# Nanobody design against a BolA/IbaG family protein

The target is a BolA/IbaG family iron-sulfur metabolism protein.

Target sequence: MTPVEITALIRRALPDAHVEAFDRTGTHDHYNLKIISKGFAGLAPLDRHRLVYKALGEALDDGRLHAVELITQTPDVM

Starting nanobody, numbered sequentially along the chain: QVQLQESGGGLVQAGGSLRLSCAASGTISRISPAGWYRQAPGKERELVASILRNGEIDYADSVKGRFTISRDNAKNTVYLQMNSLKPEDTAVYYCAVLKSKGRGSSGGDFYWGQGTQVTVSS

Predicted complex (target, then binder):
């Protein structure tokens, strides 16, 4: 699964998301993801992770993604 | 296929302490994000404390400095140490473990425990 496809899935839930994807293993299924969205505002970190996991859920369930490590941030602009 | 068993609730006087445990069984990742929610009568369920896969911890403002979340990966268990308890802490406490991967399940939902009652008397 490519970073473009990952970004597209995340943007279904977080339309403004900026996604930086790093392929940890070179196998296109283990990623470090840094995600920046206004949609994280007011959410505790666990709820932010839940939102992202839900957006990626089909790919996680069918094995297109095997593992993701997440950094979730709000934009610098208030 | 994943079961969460909470324990450690009960009745305690204000200023007292309780330790909640949540043991996970079945096919569950030891590194799944986890947390504790609580629900008082007539109120919505609220997040109290969470611990992420990387060990990052977050608390609700109302419990900071009094509650401590921890996780024992070897035992697949999450704990909530509750000190300096107040009557407003009275609620049913629920363990939540984030579904990240599994047969027939979607990521982005929680496995929930049955809840354990915590009652703090004045």
């Amino acid at each position: 699964m490519t970073p473009v496809e990952i970004t597209a899935l995340i943007r279904r839930a977080l339309p403004d998301a900026h996604v930086e994807a790093f392929d940890r293993t070179g196998t296109h299924d283990h990623y470090n993801l840094k995600i920046i969205s206004k949609g994280f505002a007011g959410l505790a970190p666990l709820d932010r992770h839940r939102l992202v996991y839900k957006a990626l859920g089909e790919a996680l369930d069918d094995g297109r993604l095997h593992a993701v490590e997440l950094i979730t941030q709000t934009p610098d602009v208030m | 296929q994943v079961q969460l068993q909470e324990s450690g609730g009960g009745l305690v006087q204000a200023g007292g302490s309780l330790r909640l445990s949540c043991a996970a069984s079945g096919t569950i990742s030891r590194i799944s994000p986890a947390g504790w929610y609580r629900q008082a009568p007539g109120k919505e369920r609220e997040l109290v404390a969470s611990i992420l896969r990387n060990g990052e911890i977050d608390y609700a403002d109302s419990v900071k400095g009094r509650f401590t979340i921890s996780r024992d990966n070897a035992k697949n268990t999450v704990y909530l140490q509750m000190n300096s308890l107040k009557p407003e802490d009275t609620a049913v406490y629920y363990c939540a473990v984030l579904k990240s991967k599994g047969r027939g399940s979607s990521g982005g939902d929680f496995y929930w425990g049955q809840g354990t009652q915590v009652t703090v008397s004045s």

All structures and effects on binding described here are computed, not measured.

## 1. K99->T and G108->N

Together, the CDR3 replacements K99->T and G108->N are predicted to make the nanobody bind better. Position 99 only grazes target Y53, before and after. G108 offers a backbone hydrogen bond to target R50, whereas asparagine lies against Y53, G57 and L60 and hydrogen-bonds to D61 and the G57 backbone. Binder D109 gains a salt bridge to target K54, while binder K101 loses its hydrogen bond to H66. Neither replacement can take sole credit, and this candidate becomes the working design.

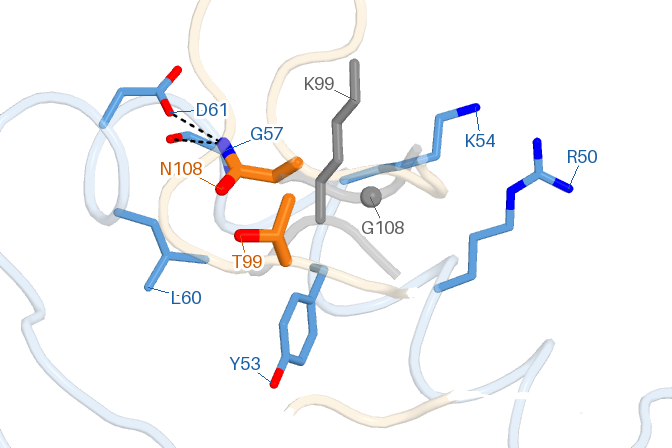
G108->N and K99->T near target R50, Y53, G57 and D61, with old side chains gray, new ones orange and target residues blue. Here and below, any dashes link polar atoms that lie close in one sampled model; some don't hold up in repeat predictions, and the text doesn't count them.

## 2. F110->I

The predicted effect of F110->I on binding is a large reduction. In CDR3, F110 rests against target L46 and R50; with isoleucine, no reliable complex emerges. A smaller, branched side chain probably cannot cover both residues as the flat ring does.

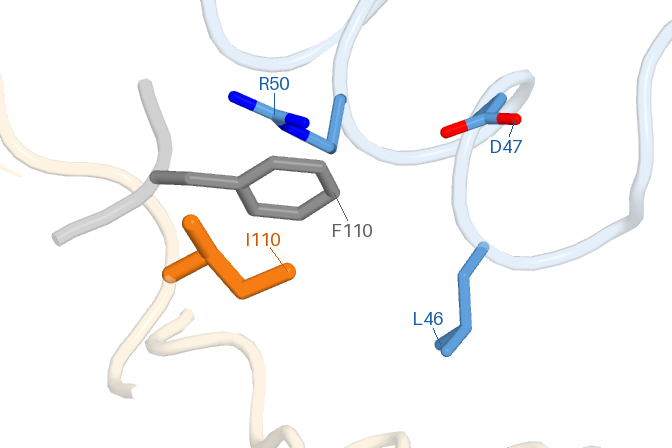
F110->I beside target L46, D47 and R50.

## 3. D109->Q

Against the working design, the D109->Q variant loses heavily on predicted affinity. This CDR3 aspartate forms salt bridges with target R50 and K54, neighbors on one helix face. Glutamine carries no charge, which likely explains why the variant finds no convincing placement.

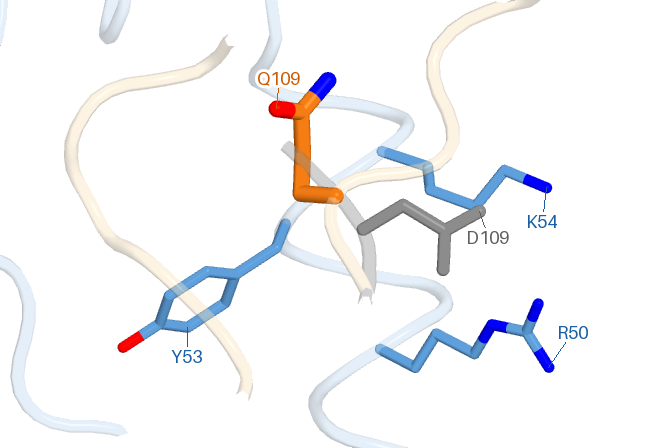
D109->Q, overlaid on the earlier pose, with target R50, Y53 and K54.

## 4. G35->S and R103->L

With G35->S and R103->L, the modelled grip on the target is far looser, and the binding mode becomes uncertain. G35 in CDR1 just brushes target L46, and R103 in CDR3 has no lasting contact. These sparse contacts do not explain the loss.

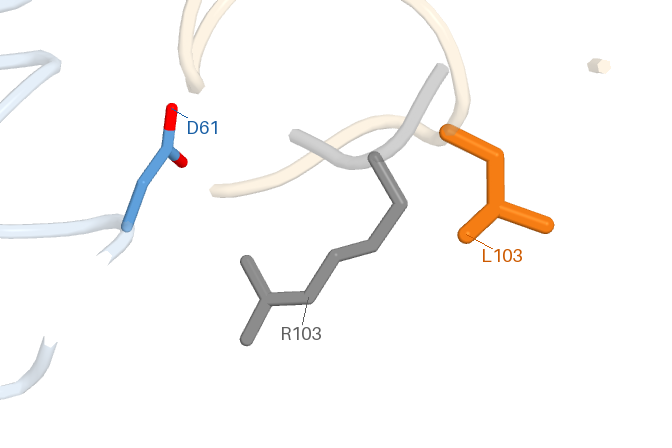
R103->L near target D61.

## 5. L52->I and R53->K

Candidate: L52->I with R53->K, both in CDR2. Predicted affinity: much worsened, with no dependable pose. Binder L52 nestles against target P45, L46 and H49, and binder R53 forms a salt bridge with the strand residue E69. Hydrophobicity and charge are both preserved, so side-chain shape probably matters at one site or both.

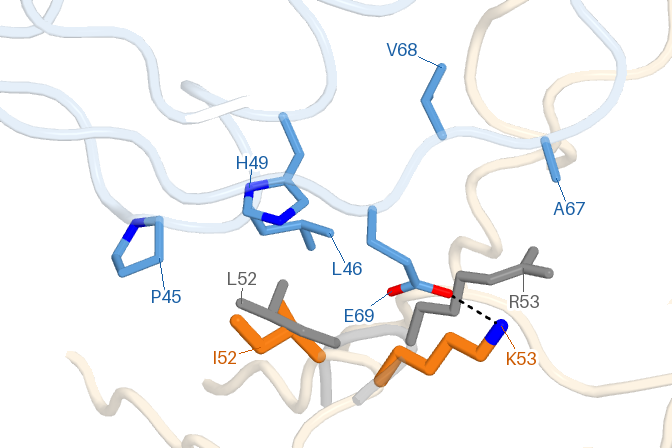
L52->I and R53->K with target P45, L46, H49 and E69.

## 6. N108->G

N108->G is predicted to make the nanobody bind better. Restoring glycine trades asparagine's packing and hydrogen bonds for glancing contacts along the target's helix, while binder S100 gains a hydrogen bond to the target H66 backbone. Glycine's flexibility may let CDR3 settle more comfortably. This becomes the working design. It differs from the start only by K99->T, which therefore helps on its own, though its faint contact does not show why.

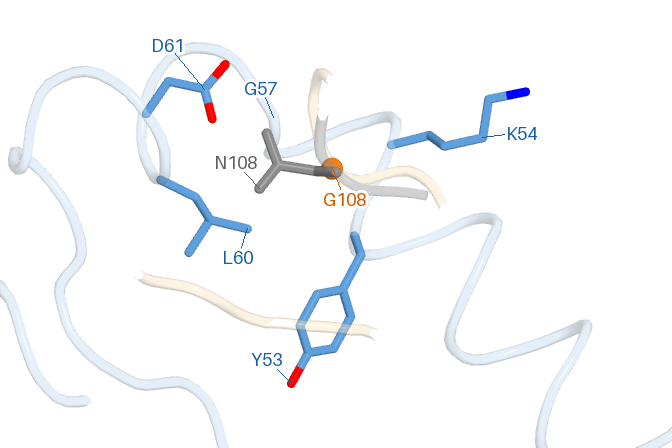
N108->G beside target Y53, G57, L60 and D61.

## 7. S100->T and G107->A

The computed effect of S100->T with G107->A, both in CDR3, is a reduction in binding. Position 100 gives up target L60 and the H66 hydrogen bond to lean on Y53. Alanine, replacing a lightly touching glycine, meets L60 and bonds to D61 through its backbone. Binder D109 loses its salt bridge to target R50, which may outweigh these additions.

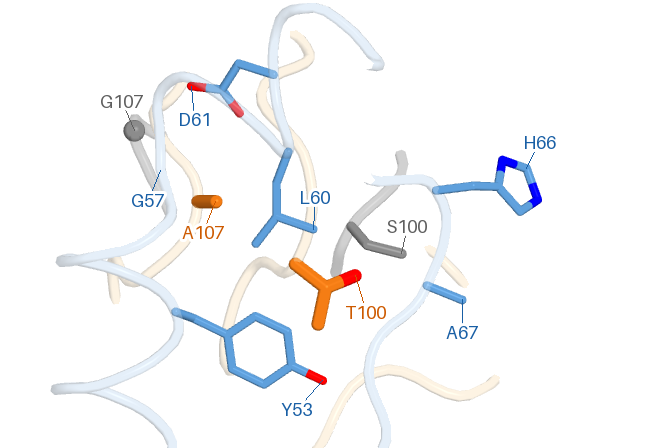
G107->A and S100->T with target Y53, L60, D61 and H66.

## 8. L52->I and L98->I

Against the working design, the variant with L52->I and L98->I falls far behind on predicted affinity and has no trustworthy pose. L52 in CDR2 covers target P45, L46 and H49; L98 in CDR3 covers H49, R50 and Y53. Isoleucine branches closer to the backbone, which may spoil either fit.

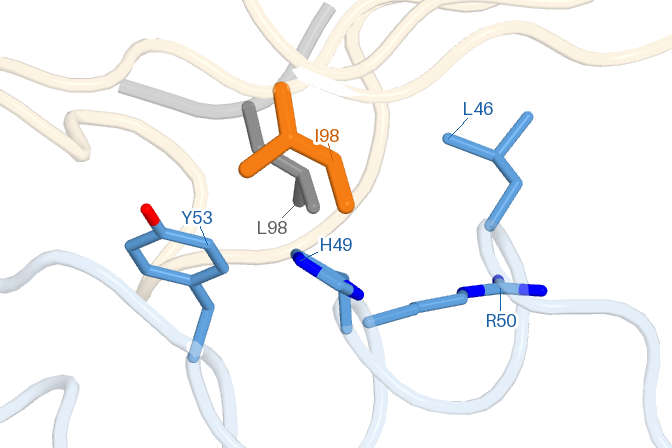
L98->I against target L46, H49, R50 and Y53.

## 9. P33->F, L52->V and F110->V

With P33->F, L52->V and F110->V, the predicted grip is much looser and the placement unreliable. P33 in CDR1, which skims target L46, H49 and Y53, becomes bulky. Meanwhile, two binder side chains that cover L46 shrink. Lost hydrophobic packing is plausible, but the three effects cannot be separated.

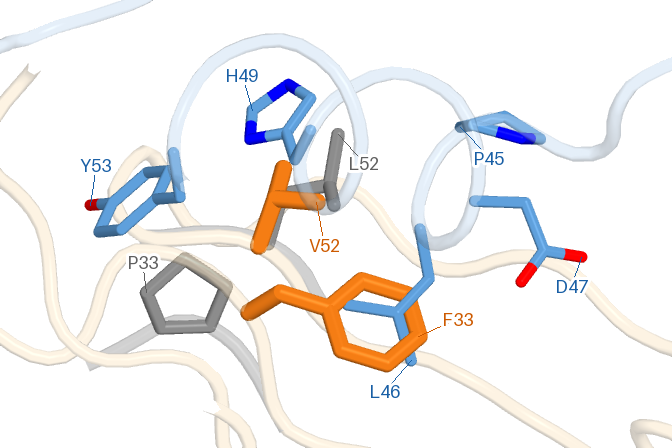
L52->V and P33->F, overlaid on the earlier pose, with target P45, L46, H49 and Y53.

## 10. R53->Q and G108->F

Candidate: R53->Q with G108->F. Predicted affinity: worsened. Glutamine exchanges the salt bridge to target E69 for a hydrogen bond to target Y53. Phenylalanine spreads over Y53, G57, L60 and D61, and binder S100 switches its hydrogen bond from H66 to D61. As with asparagine, extra contact at 108 brings no net gain, although the lost charge may also contribute.

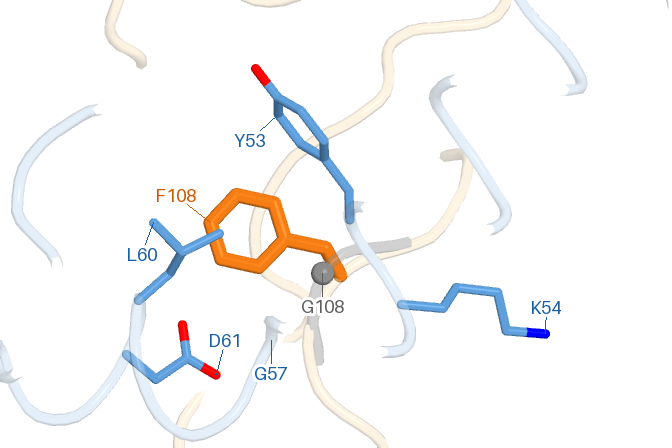
G108->F over target Y53, G57, L60 and D61.

## 11. A34->G and G107->Y

A34->G with G107->Y is predicted to make the nanobody bind far worse. Position 34 in CDR1 still only grazes target L46. Tyrosine turns light contacts into packing on target G57 and D61, but the binder's framework L47 loses L46. The larger side chain or the more flexible CDR1 may shift the fit.

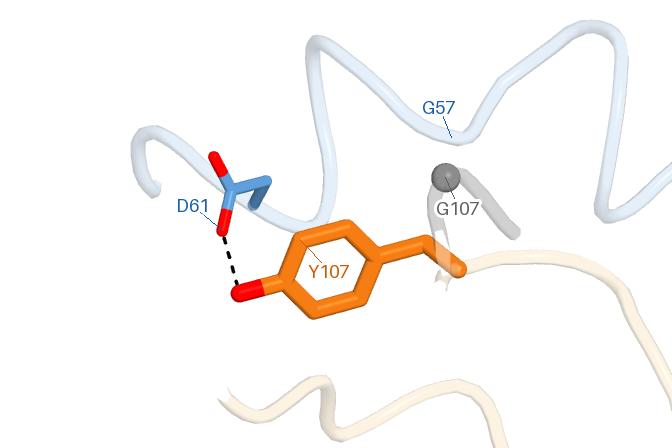
G107->Y beside target G57 and D61.

## 12. G107->A and F110->L

The predicted effect of G107->A with F110->L is a steep reduction in binding. Alanine again reaches target L60 and D61. Leucine keeps the ring's contact with R50 but misses L46. The binder also loses the D109 salt bridge to target R50 and the S100 hydrogen bond to H66, suggesting a poorly seated CDR3.

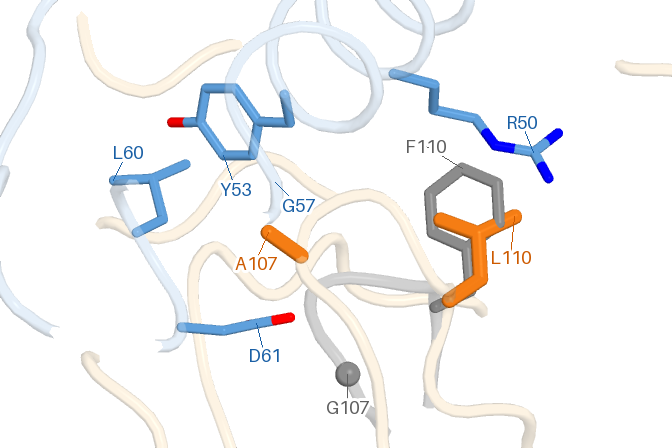
G107->A and F110->L with target R50, L60 and D61, the old binder overlaid on the new pose.

## 13. S100->V, K101->G and G102->P

Against the working design, the variant with S100->V, K101->G and G102->P roughly ties on predicted affinity. Valine lacks serine's hydroxyl and loses the hydrogen bond to target H66, but touches both Y53 and L60. Positions 101 and 102, previously without steady contacts, now skim D61. Binder R53 also approaches the like-charged target R24. Gains and losses may cancel, and the working design is unchanged.

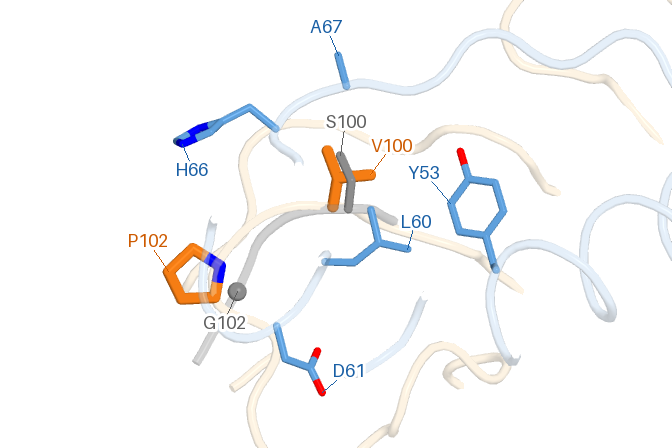
S100->V and G102->P with target Y53, L60, D61 and H66.

## 14. G35->L, S100->G and D109->G

With G35->L, S100->G and D109->G, the computed grip is far looser, and no credible complex forms. The new glycines remove side chains that engage target L60, R50 and K54, while leucine adds bulk near L46. Losing the salt bridges could be enough, judging by D109->Q.

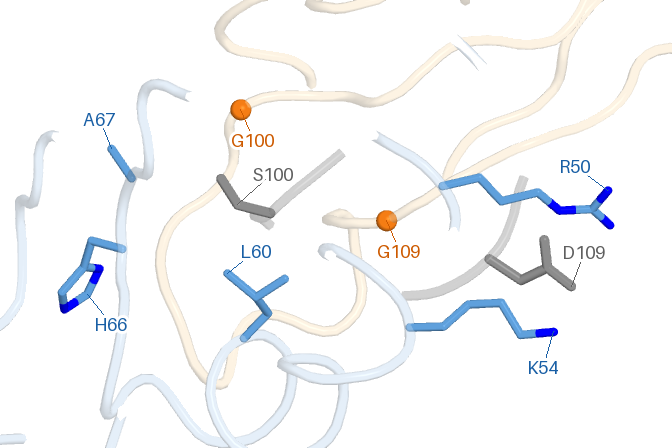
S100->G and D109->G, overlaid on the earlier pose, with target R50, K54, L60 and H66.

## 15. S100->T

Candidate: S100->T alone. Predicted affinity: sharply worsened. Threonine rests on target Y53, abandoning L60 and the H66 hydrogen bond, and binder D109 loses its salt bridge to K54. In this version of the loop, one added methyl group appears enough to disturb neighboring contacts.

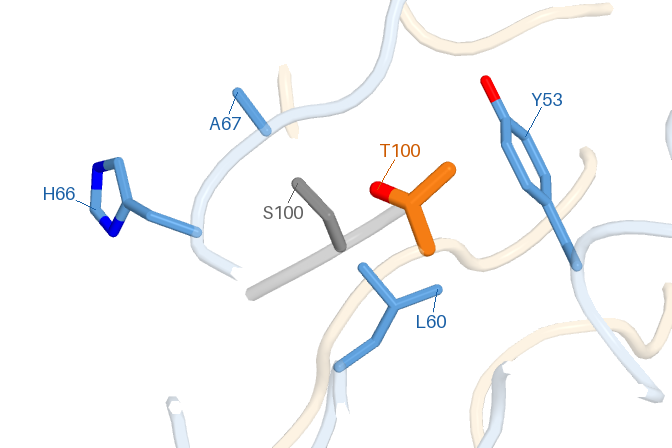
S100->T among target Y53, L60, H66 and A67.

## 16. P33->G

P33->G is predicted to make the nanobody bind much worse. Proline lightly touches target L46, H49 and Y53; glycine retains only L46. Binder S32, E56 and L98 gain packing, but the R53 salt bridge, the S100 hydrogen bond and the L47 contact with target L46 disappear. Proline's rigid ring probably helps hold the binding surface in shape.

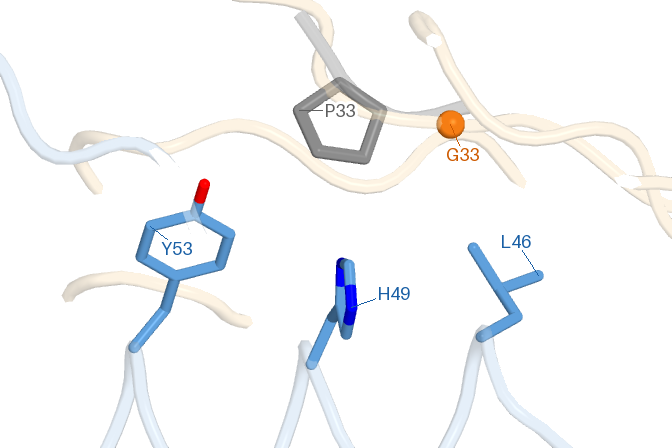
P33->G near target L46, H49 and Y53.

## 17. G35->W, S50->Y and R53->Y

The modelled effect of G35->W, S50->Y and R53->Y is a large reduction in binding, leaving the pose unresolved. G35 and CDR2's S50 are small residues beside target L46, where aromatic rings may not fit. Tyrosine at binder position 53 also removes the charge that pairs with target E69.

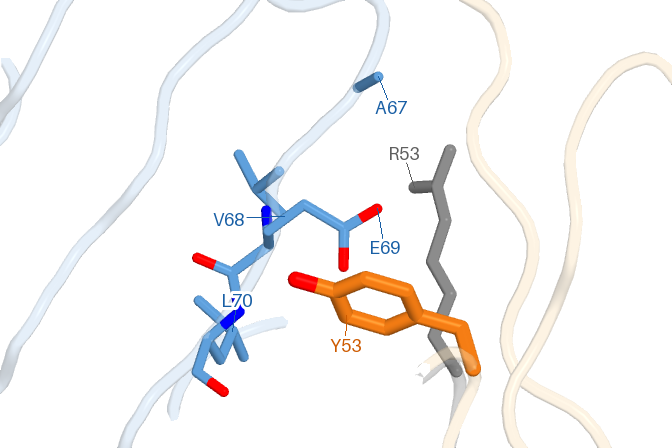
R53->Y, overlaid on the earlier pose, with target A67, V68, E69 and L70.

## 18. S100->T, G102->P and S105->G

Against the working design, the variant with S100->T, G102->P and S105->G wins on predicted affinity. Here threonine keeps the hydrogen bond to the target H66 backbone and trades L60 for Y53 and A67. Proline, replacing a glycine with no steady contact, covers L60 and D61. Position 105 gives up its hydrogen bond to D61. Since S100->T alone is harmful, its partners probably reshape the loop to suit it. All three replacements are carried forward.

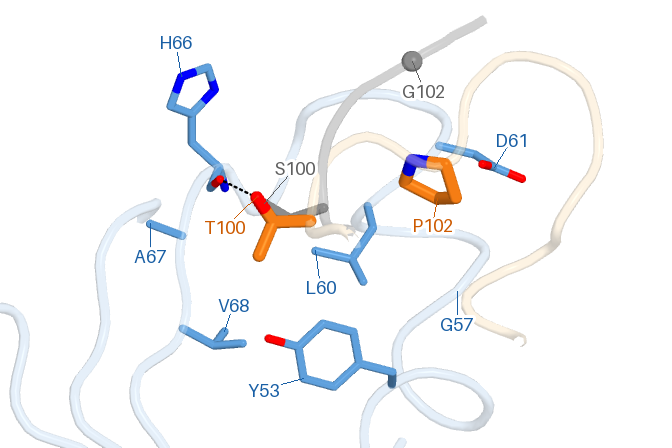
S100->T and G102->P with target Y53, L60, D61, H66 and A67.

## What the predictions favor

Candidate 18 is the best design overall, carrying K99->T, S100->T, G102->P and S105->G. It has a confidently modelled interface and is predicted to bind far better than the start.

Final sequence: QVQLQESGGGLVQAGGSLRLSCAASGTISRISPAGWYRQAPGKERELVASILRNGEIDYADSVKGRFTISRDNAKNTVYLQMNSLKPEDTAVYYCAVLTTKPRGGSGGDFYWGQGTQVTVSS

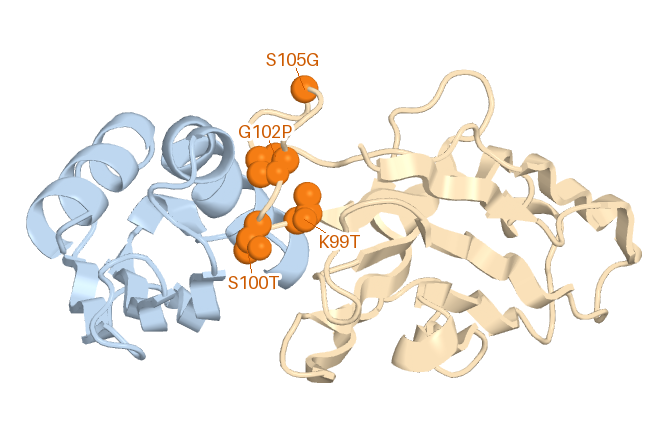
The final complex, with the target pale blue, the binder pale orange and side chains that differ from the start as orange spheres.

The predictions favor close-fitting hydrophobic cover for the target's helical patch of P45, L46, H49, R50 and Y53, supplied by binder L52, L98 and the F110 ring, with framework L47 alongside. They favor complementary charges too: aspartate at binder 109 for target R50 and K54, and arginine at binder 53 for target E69. Framework Y37 adds a hydrogen bond to target D47.

In CDR3, the preferred arrangement has threonine at 99 and a small hydroxyl-bearing residue at 100 that bonds to the target H66 backbone. Threonine improves on serine there only in the company of P102 and G105.

The predictions argue for keeping P33 and against neutralizing D109 or swapping F110 for an aliphatic residue. They also discourage enlarging G35, G107 or G108 and placing beta-branched residues at 52 or 98, although most of those replacements appear only in combinations.